Nanobody variants against a Streptomyces DUF3558 domain-containing protein

The target, a DUF3558 domain-containing protein from Streptomyces: MRTRTITAAVTGATLLLALVACDPAAEPTTESKPSAPSSSQPAGLTAKKAAAGLADATGVKTLGDPQDNTAGCSQEAAGEKPHANDCSQLITTDTVSIYEFETPKVAAHWVKQMGKQQDWRQVDRFALAFGARDQALTSDERRDELTRALEALVAKE

The starting nanobody, numbered sequentially along its chain: QVQLQESGGGLVQPGGSLRLSCAASGFSFIDYAMSWVRQAPGEGREWVSSILFMSGRTYYADSVKGRFTIARDNVKNTLYLLMDSLKSDDTAVYYCARQLGKNEFRSWGQGTQVTVSS

Predicted starting complex, target first:
């Protein structure tokens, strides 16, 4: 009986094993070593850069509380094996959710699956999602403005 | 205001089953990977299971694999944990949480107690 509690006290090791999952979630950089150096060059627009650019273009500072929620749509970011339909990045703000996918084809797939009631709007490999916002947070005019601004950002790539 | 409210815990015999629920509000539930995390008395929190919104893919700690099932209802903004073949080692307070990355969790409910005793 008491040994069971002591094996639970392998908590140090078990904590390390459970917390081996504590390997830095930020460690994706080691797996995305130079072979995916998109973060180190100016070549590509990312959802994070798009959020900043949209904030500048519309005058909505930060778009409101930007959060990186990539783990919501990427198995790799959630600590699992990558999947072909993973998003590359997701930035959630008070104003809009900005999904980035690897290709416009993957973006189109998800816009089709999600876009009916969720007001997803595709721009190249990105999707702007408004379904969780009401008109007071993001009016229809604001949604159009954000979409056009993202089109402009992508065109400048 | 982010709110997560767990329910469905209770006292159950070894080998029994329970269904936990987590009602979510105040955030874009569909954007988030959602997780169950548990804490036994006097121990740290242990990740149990996660589910991604788009693929619906699910992940489990080795200690619960094959016995627990995570599910979500994006219309009702509710997360579930179906627990079968419960063992005394599953006794803990179970929390739902938003997962923001590998081993990064935010916004915790009050928890629901699960007690497995013979």
């Amino acid at each position: 009986m008491r040994t069971r509690t002591i094996t639970a006290a392998v908590t140090g090791a078990t904590l390390l094993l459970a917390l081996v999952a504590c390997d830095p979630a930020a460690e994706p950089t080691t797996e995305s070593k130079p072979s995916a150096p998109s973060s180190s060059q100016p070549a590509g627009l990312t959802a994070k850069k798009a959020a900043a650019g949209l904030a500048d273009a519309t005058g909505v500072k930060t778009l409101g509380d930007p959060q990186d929620n990539t783990a919501g749509c990427s198995q790799e970011a959630a600590g699992e094996k990558p999947h072909a339909n993973d998003c590359s990045q997701l930035i959630t703000t008070d104003t809009v959710s900005i999904y980035e996918f690897e290709t416009p084809k993957v973006a189109a797939h998800w816009v089709k699956q999600m876009g009916k009631q969720q007001d997803w709007r595709q721009v190249d490999r990105f999707a702007l999602a408004f379904g969780a916002r009401d008109q007071a947070l993001t009016s229809d005019e604001r949604r159009d403005e954000l979409t056009r601004a993202l089109e402009a950002l992508v065109a400048k790539e | 205001q982010v709110q997560l409210q767990e329910s469905g815990g209770g006292l159950v015999q070894p080998g029994g089953s329970l269904r936990l629920s987590c009602a979510a509000s105040g955030f874009s539930f569909i954007d988030y990977a959602m997780s169950w995390v548990r804490q036994a008395p006097g121990e740290g929190r242990e990740w149990v299971s996660s589910i991604l919104f788009m693929s619906g893919r699910t992940y489990y700690a080795d200690s619960v694999k094959g016995r627990f099932t995570i599910a979500r209802d994006n219309v009702k903004n509710t997360l579930y944990l179906l627990m079968d073949s419960l063992k005394s080692d599953d006794t803990a307070v179970y929390y739902c949480a938003r997962q923001l990355g590998k081993n990064e969790f935010r916004s915790w409910g009050q928890g629901t107690q699960v007690t497995v005793s013979s």

Every structure and binding outcome here is a computer prediction, and none is measured in an experiment.

1. Consider the binder swaps D31L and Y32N in CDR1. Do they raise, lower or preserve predicted binding? They lower it sharply. In the starting design, D31 hydrogen-bonds to target T92, S97 and Y99, and Y32 to target N69. Leucine's side chain cannot make such bonds, a plausible cause, though the candidate has no reliable pose to inspect. The start remains the running best.

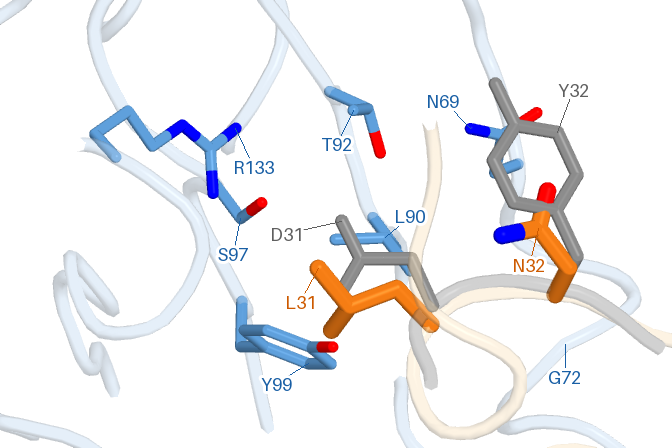
D31L and Y32N laid onto the earlier pose near target N69, T92, S97 and Y99, with old side chains gray, new ones orange and target residues blue. In every panel, a dashed line is a polar contact in that particular model; a bond that most other predictions lack is treated as absent in the text.

2. Is the D31Q, F53Y, M54K candidate predicted to be affinity-enhancing, affinity-reducing or neutral? Strongly affinity-reducing, with no dependable placement on the target. In the running best, CDR2's F53 rests against target G72, Y99 and M114, while M54 sits among target C73, Y99, F101, W110 and W120. A charged lysine probably suits that aromatic pocket poorly, and glutamine may disturb the hydrogen bonds at binder position 31.

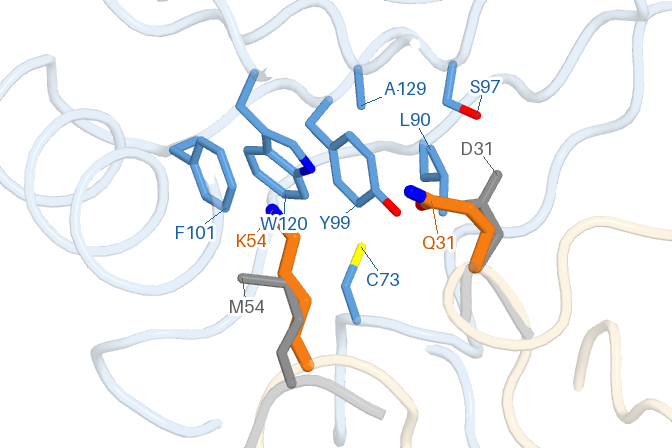
D31Q and M54K laid onto the earlier pose near target S97, Y99, F101 and W120.

3. How do S28T, D31L and F53Y change modelled binding? They erode it severely. Binder S28 only grazes target A132 and R133, so it has little to lose. Removing the polar D31, or adding a hydroxyl to F53's ring, seems the likelier problem, but the new contacts are too uncertain to read.

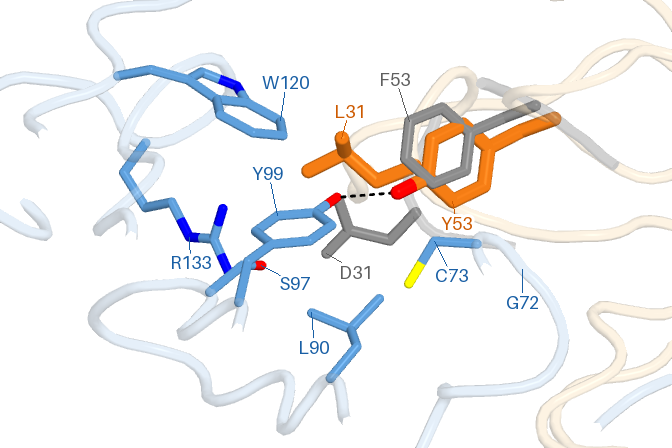
D31L and F53Y beside target G72, L90, S97 and Y99.

4. Any predicted binding penalty from F53K, Y59I and L100H? Yes, a heavy one, and no clear pose emerges. Lysine puts a charge where binder F53 makes nonpolar contact, and isoleucine cannot reproduce Y59's hydrogen bond to target Q75. Either could matter more than changing CDR3's L100, which merely brushes target N69 and A71.

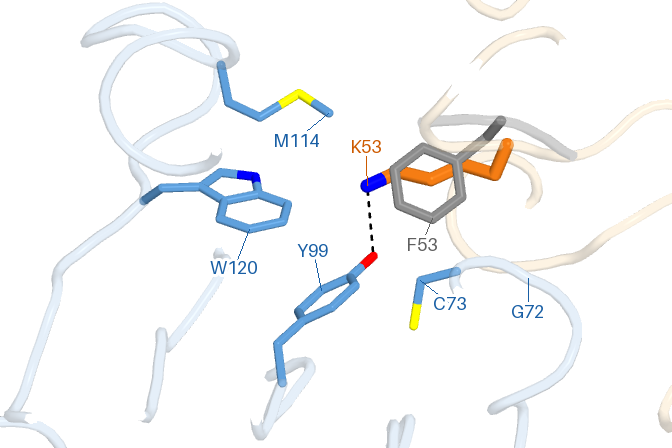
F53K beside target G72, Y99 and M114.

5. How do D31N, L52Q and Q99R alter recognition of the target? Predicted recognition worsens greatly, leaving the binder's placement unresolved. Beforehand, binder L52 leans on target Q75, and binder Q99 hydrogen-bonds to the backbone of target A78. Asparagine nearly matches D31 in shape but trades an acceptor oxygen for a donor group, which may upset its bonds. The other swaps could also contribute.

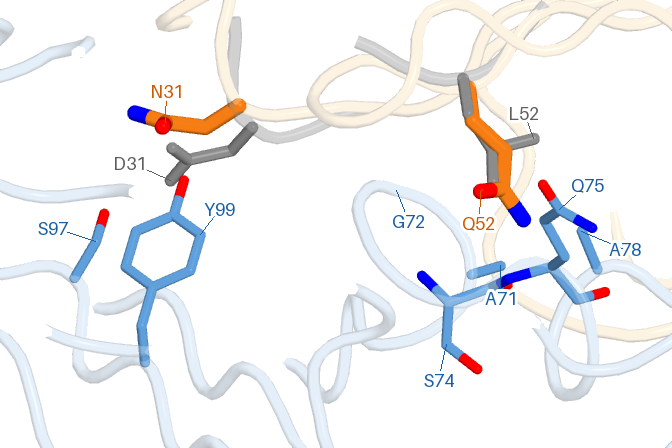
D31N and L52Q laid onto the earlier pose near target Q75, S97 and Y99.

6. Consider S28T with M54L. Does predicted binding rise, fall or hold? It rises greatly, and this candidate becomes the running best. In a shifted pose, binder T28 settles against target T92. Binder L54 stays in the aromatic pocket, trades contact with target Y99 for M114, and adds a backbone hydrogen bond to target G72. Branched leucine may seat the loop better than flexible methionine, though the gain belongs to the pair.

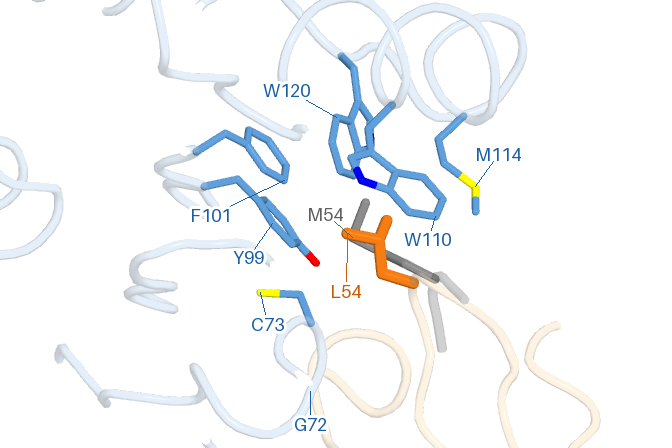
M54L among target G72, F101, W110, M114 and W120.

7. How would you classify the expected effect of D31N with L54M on affinity? Strongly affinity-reducing, with no trustworthy pose. Methionine replaces the newly added leucine in the pocket, yet the starting design docks with methionine there. That suggests D31N does additional harm, perhaps by disrupting the bonds to target T92, S97 and Y99.

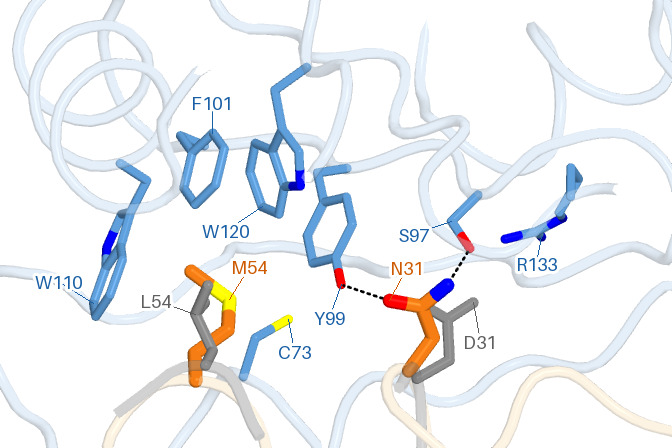
L54M and D31N near target S97, Y99, W110 and W120.

8. What do R57K, G101E and K102G do to modelled binding? They erode it badly. Binder R57 hydrogen-bonds to target Q75, which the shorter lysine hardly reaches in the shifted pose. In CDR3, E101 only skims target A77, and G102 gains a backbone bond to that residue while K102's contact with target G79 disappears. The new bond apparently cannot offset the losses.

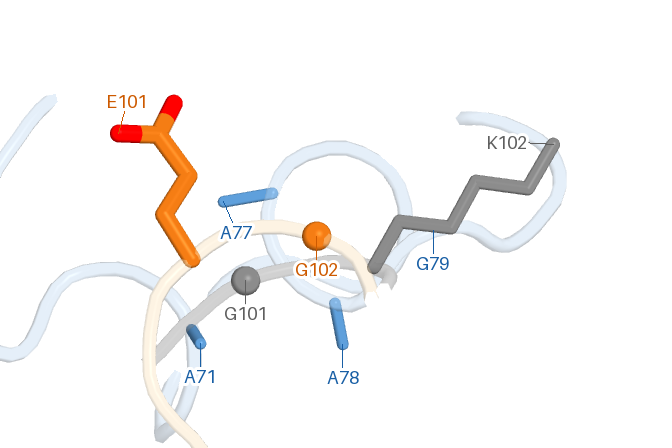
K102G and G101E beside target A71, A77, A78 and G79.

9. Do Y32N, L54W and S55V carry a predicted penalty? Yes, a large one, and the model cannot place the binder with confidence. Tryptophan may be too bulky for L54's pocket, already lined by target F101, W110 and W120. The binder also gives up Y32's ring against target N69 and enlarges S55 at the edge of target W110, so the cause stays open.

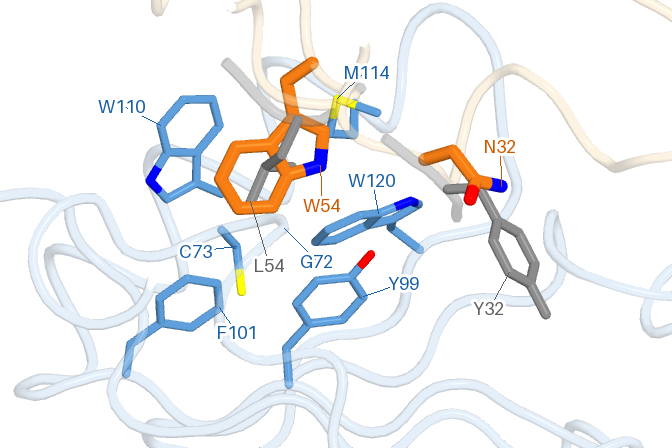
L54W and Y32N, shown with target Y99, F101, W110 and W120.

10. How do L52V and K102Y affect recognition? It worsens in the prediction. The binder adopts a different pose, in which V52 meets target C73 instead of Q75, and Y102 reaches target R2 as well as G79. These contacts do not clearly explain the decline.

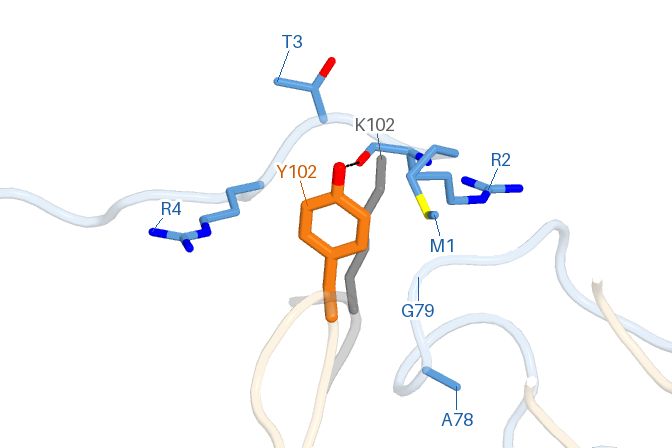
K102Y near target R2, A78 and G79.

11. Consider D31H with F53Q. Do they raise, lower or preserve predicted binding? They lower it. In a different pose, binder H31 hydrogen-bonds to target Y99 and R133, and through its backbone to N69, but lacks aspartate's bonds to T92 and S97. Binder Q53 bonds to target Y99 while the contact with M114 goes. The replacement bonds seem not to make up for the original arrangement.

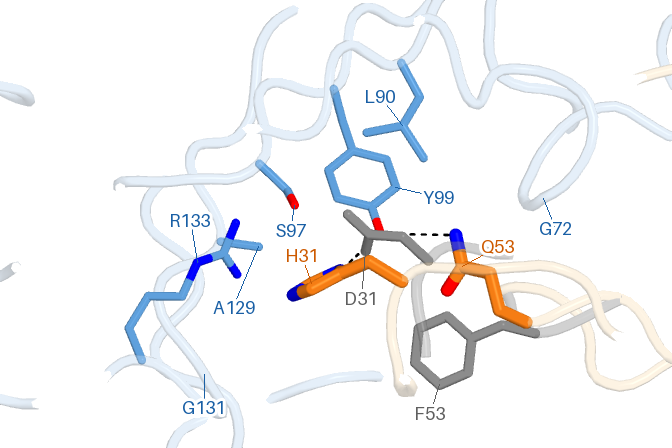
D31H and F53Q near target G72, S97, Y99 and R133.

12. Is the T28S, L54M, Q99R candidate expected to enhance affinity, reduce it or be neutral? To reduce it. The pose changes, and binder R99 adds a salt bridge to target E80. However, S28 loosens its hold on target T92, and M54 lacks the backbone bond to target G72. Undoing the T28 and L54 pair probably outweighs whatever the bridge offers.

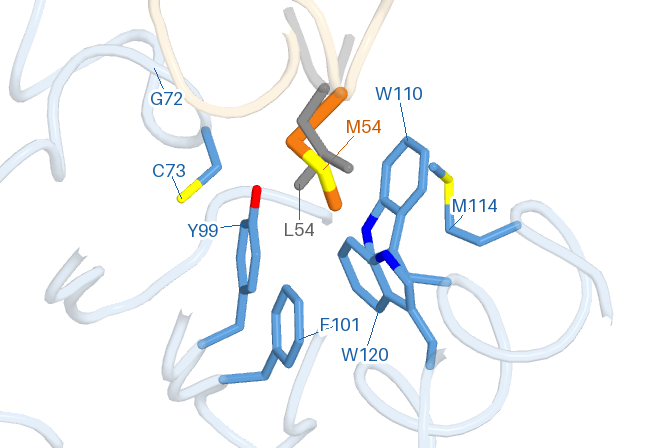
L54M among target G72, Y99, F101, W110 and W120.

13. How do Y32Q, A33L and F53W change modelled binding? They boost it, and all three swaps join the running best. Binder Q32 keeps the hydrogen bond to target N69, L33 extends from target A71 to A78, and W53 gains a bond to target Y99. As the pose shifts, binder R98 bonds to target Q67, while binder Q99 loses its bond to target A78. Leucine's fuller cover of the small nonpolar alanines may help, but no swap is tested alone.

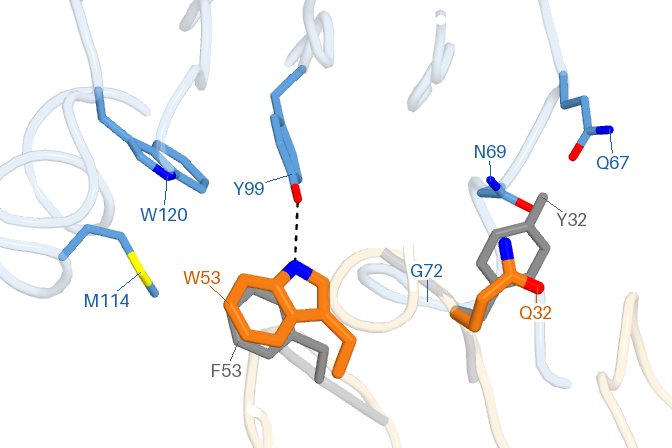
F53W and Y32Q near target Q67, N69, G72 and Y99.

14. Any predicted penalty from L33Q, R57S and K102R? Yes, a steep one. Binder Q33 and R102 keep their predecessors' partners, although Q33 brings a polar group to target A71 and A78. Binder S57 still bonds to target Q75 but loses arginine's packing there and all contact with target H83. As in candidate 8, shortening R57 is a reasonable suspect.

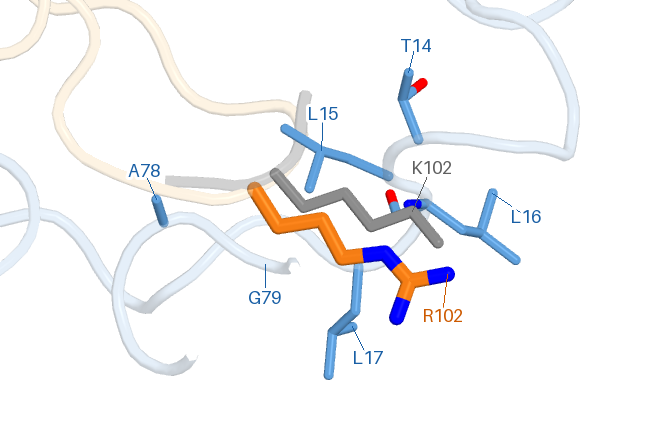
K102R near target A78 and G79, with the old binder laid onto the new pose.

15. How do Q32Y, L52S and W53G alter recognition? Predicted recognition is about unchanged, and the running best stays. Binder Y32 regains packing against target N69, S52 lets go of target C73 and Q75, and G53 keeps only the backbone bond to target G72. In the shifted pose, binder L54 picks up target Y99. Gains may balance losses, and large side chains at binder positions 52 and 53 appear dispensable here.

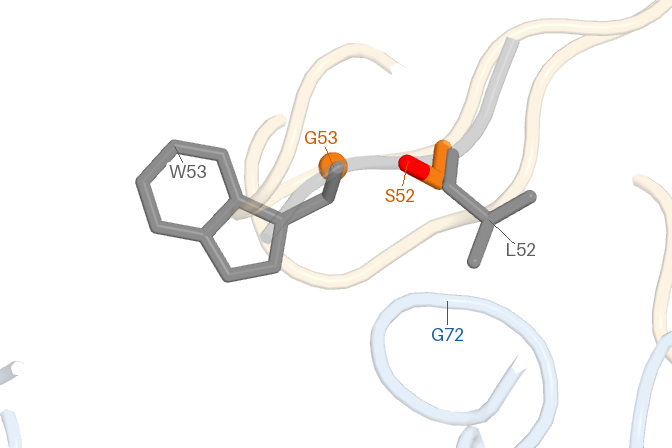
L52S and W53G beside target G72, with the old binder laid onto the new pose.

16. Consider W53L, T58Y and Y59K. Does predicted binding rise, fall or hold? It rises, making this candidate the running best. At binder position 59, a hydrogen bond to target Q75 gives way to a salt bridge with target E80. Binder L53 and Y58 hardly touch the target, and in the shifted pose L54 gains target Y99 but loses its backbone bond to G72. The charge pairing is the likeliest benefit, though it is not isolated.

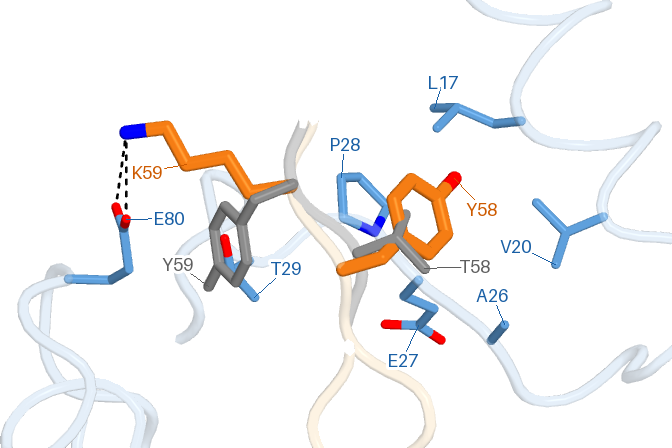
Y59K and T58Y near target A26 and E80, with the old binder laid onto the new pose.

17. Is the D31S, K59A, L100N candidate predicted to be affinity-enhancing, affinity-reducing or neutral? Strongly affinity-reducing, with no convincing pose. Alanine cannot form the salt bridge to target E80, and serine is probably too short to span target T92, S97 and Y99 as D31 does. Binder L100 only grazes target A71, so its swap may matter less.

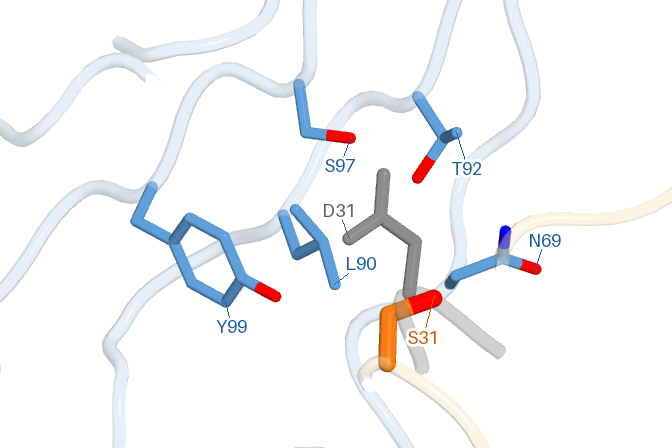
D31S beside target L90, T92, S97 and Y99.

18. What do L54K, G56Y and K59N do to modelled binding? They erode it sharply. Binder K54 abandons leucine's contacts with target Y99, W110, M114 and W120, bonding instead to the backbone of target Q113. Binder N59 holds target E80 by a hydrogen bond in place of the salt bridge. New packing by binder Y56 and L53 against target W110 apparently cannot repay these losses.

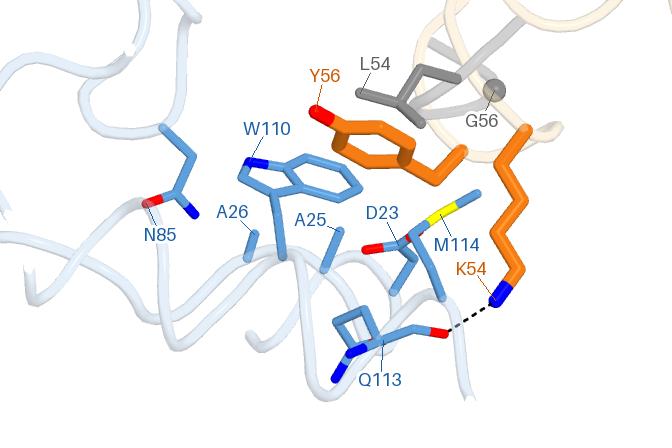
L54K and G56Y near target W110, Q113 and M114.

The overall best is candidate 16, which carries S28T, Y32Q, A33L, F53L, M54L, T58Y and Y59K relative to the start. Its interface is modelled with confidence, and its predicted binding is far better than the starting design's.

Its sequence: QVQLQESGGGLVQPGGSLRLSCAASGFTFIDQLMSWVRQAPGEGREWVSSILLLSGRYKYADSVKGRFTIARDNVKNTLYLLMDSLKSDDTAVYYCARQLGKNEFRSWGQGTQVTVSS

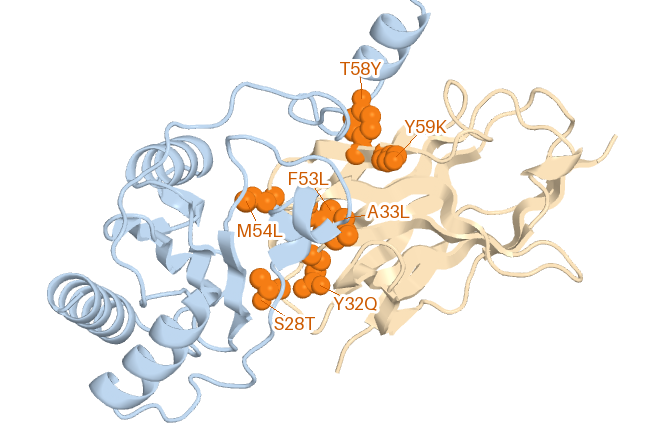
The whole final complex, with the target pale blue, the binder pale orange and side chains that differ from the start as orange spheres.

Against this target, the predictions favor aspartate at binder position 31, hydrogen-bonded to target T92, S97 and Y99, and leucine at 54, lodged among target Y99, W110, M114 and W120. They also favor a long arginine at 57, reaching target Q75 and H83, and lysine at 59 opposite the negative charge of target E80. Binder T28 against target T92, and L33 over target A71 and A78, supply further packing. Binder positions 32 and 53 look more forgiving: 32 takes tyrosine or glutamine, and 53 takes tryptophan, leucine or even glycine in the right company.

The predictions argue against replacing D31, even with asparagine, against placing a charge or a bulky ring at 54, and against shortening R57 or neutralizing K59. Because every candidate combines swaps, these preferences are inferred from patterns across the series.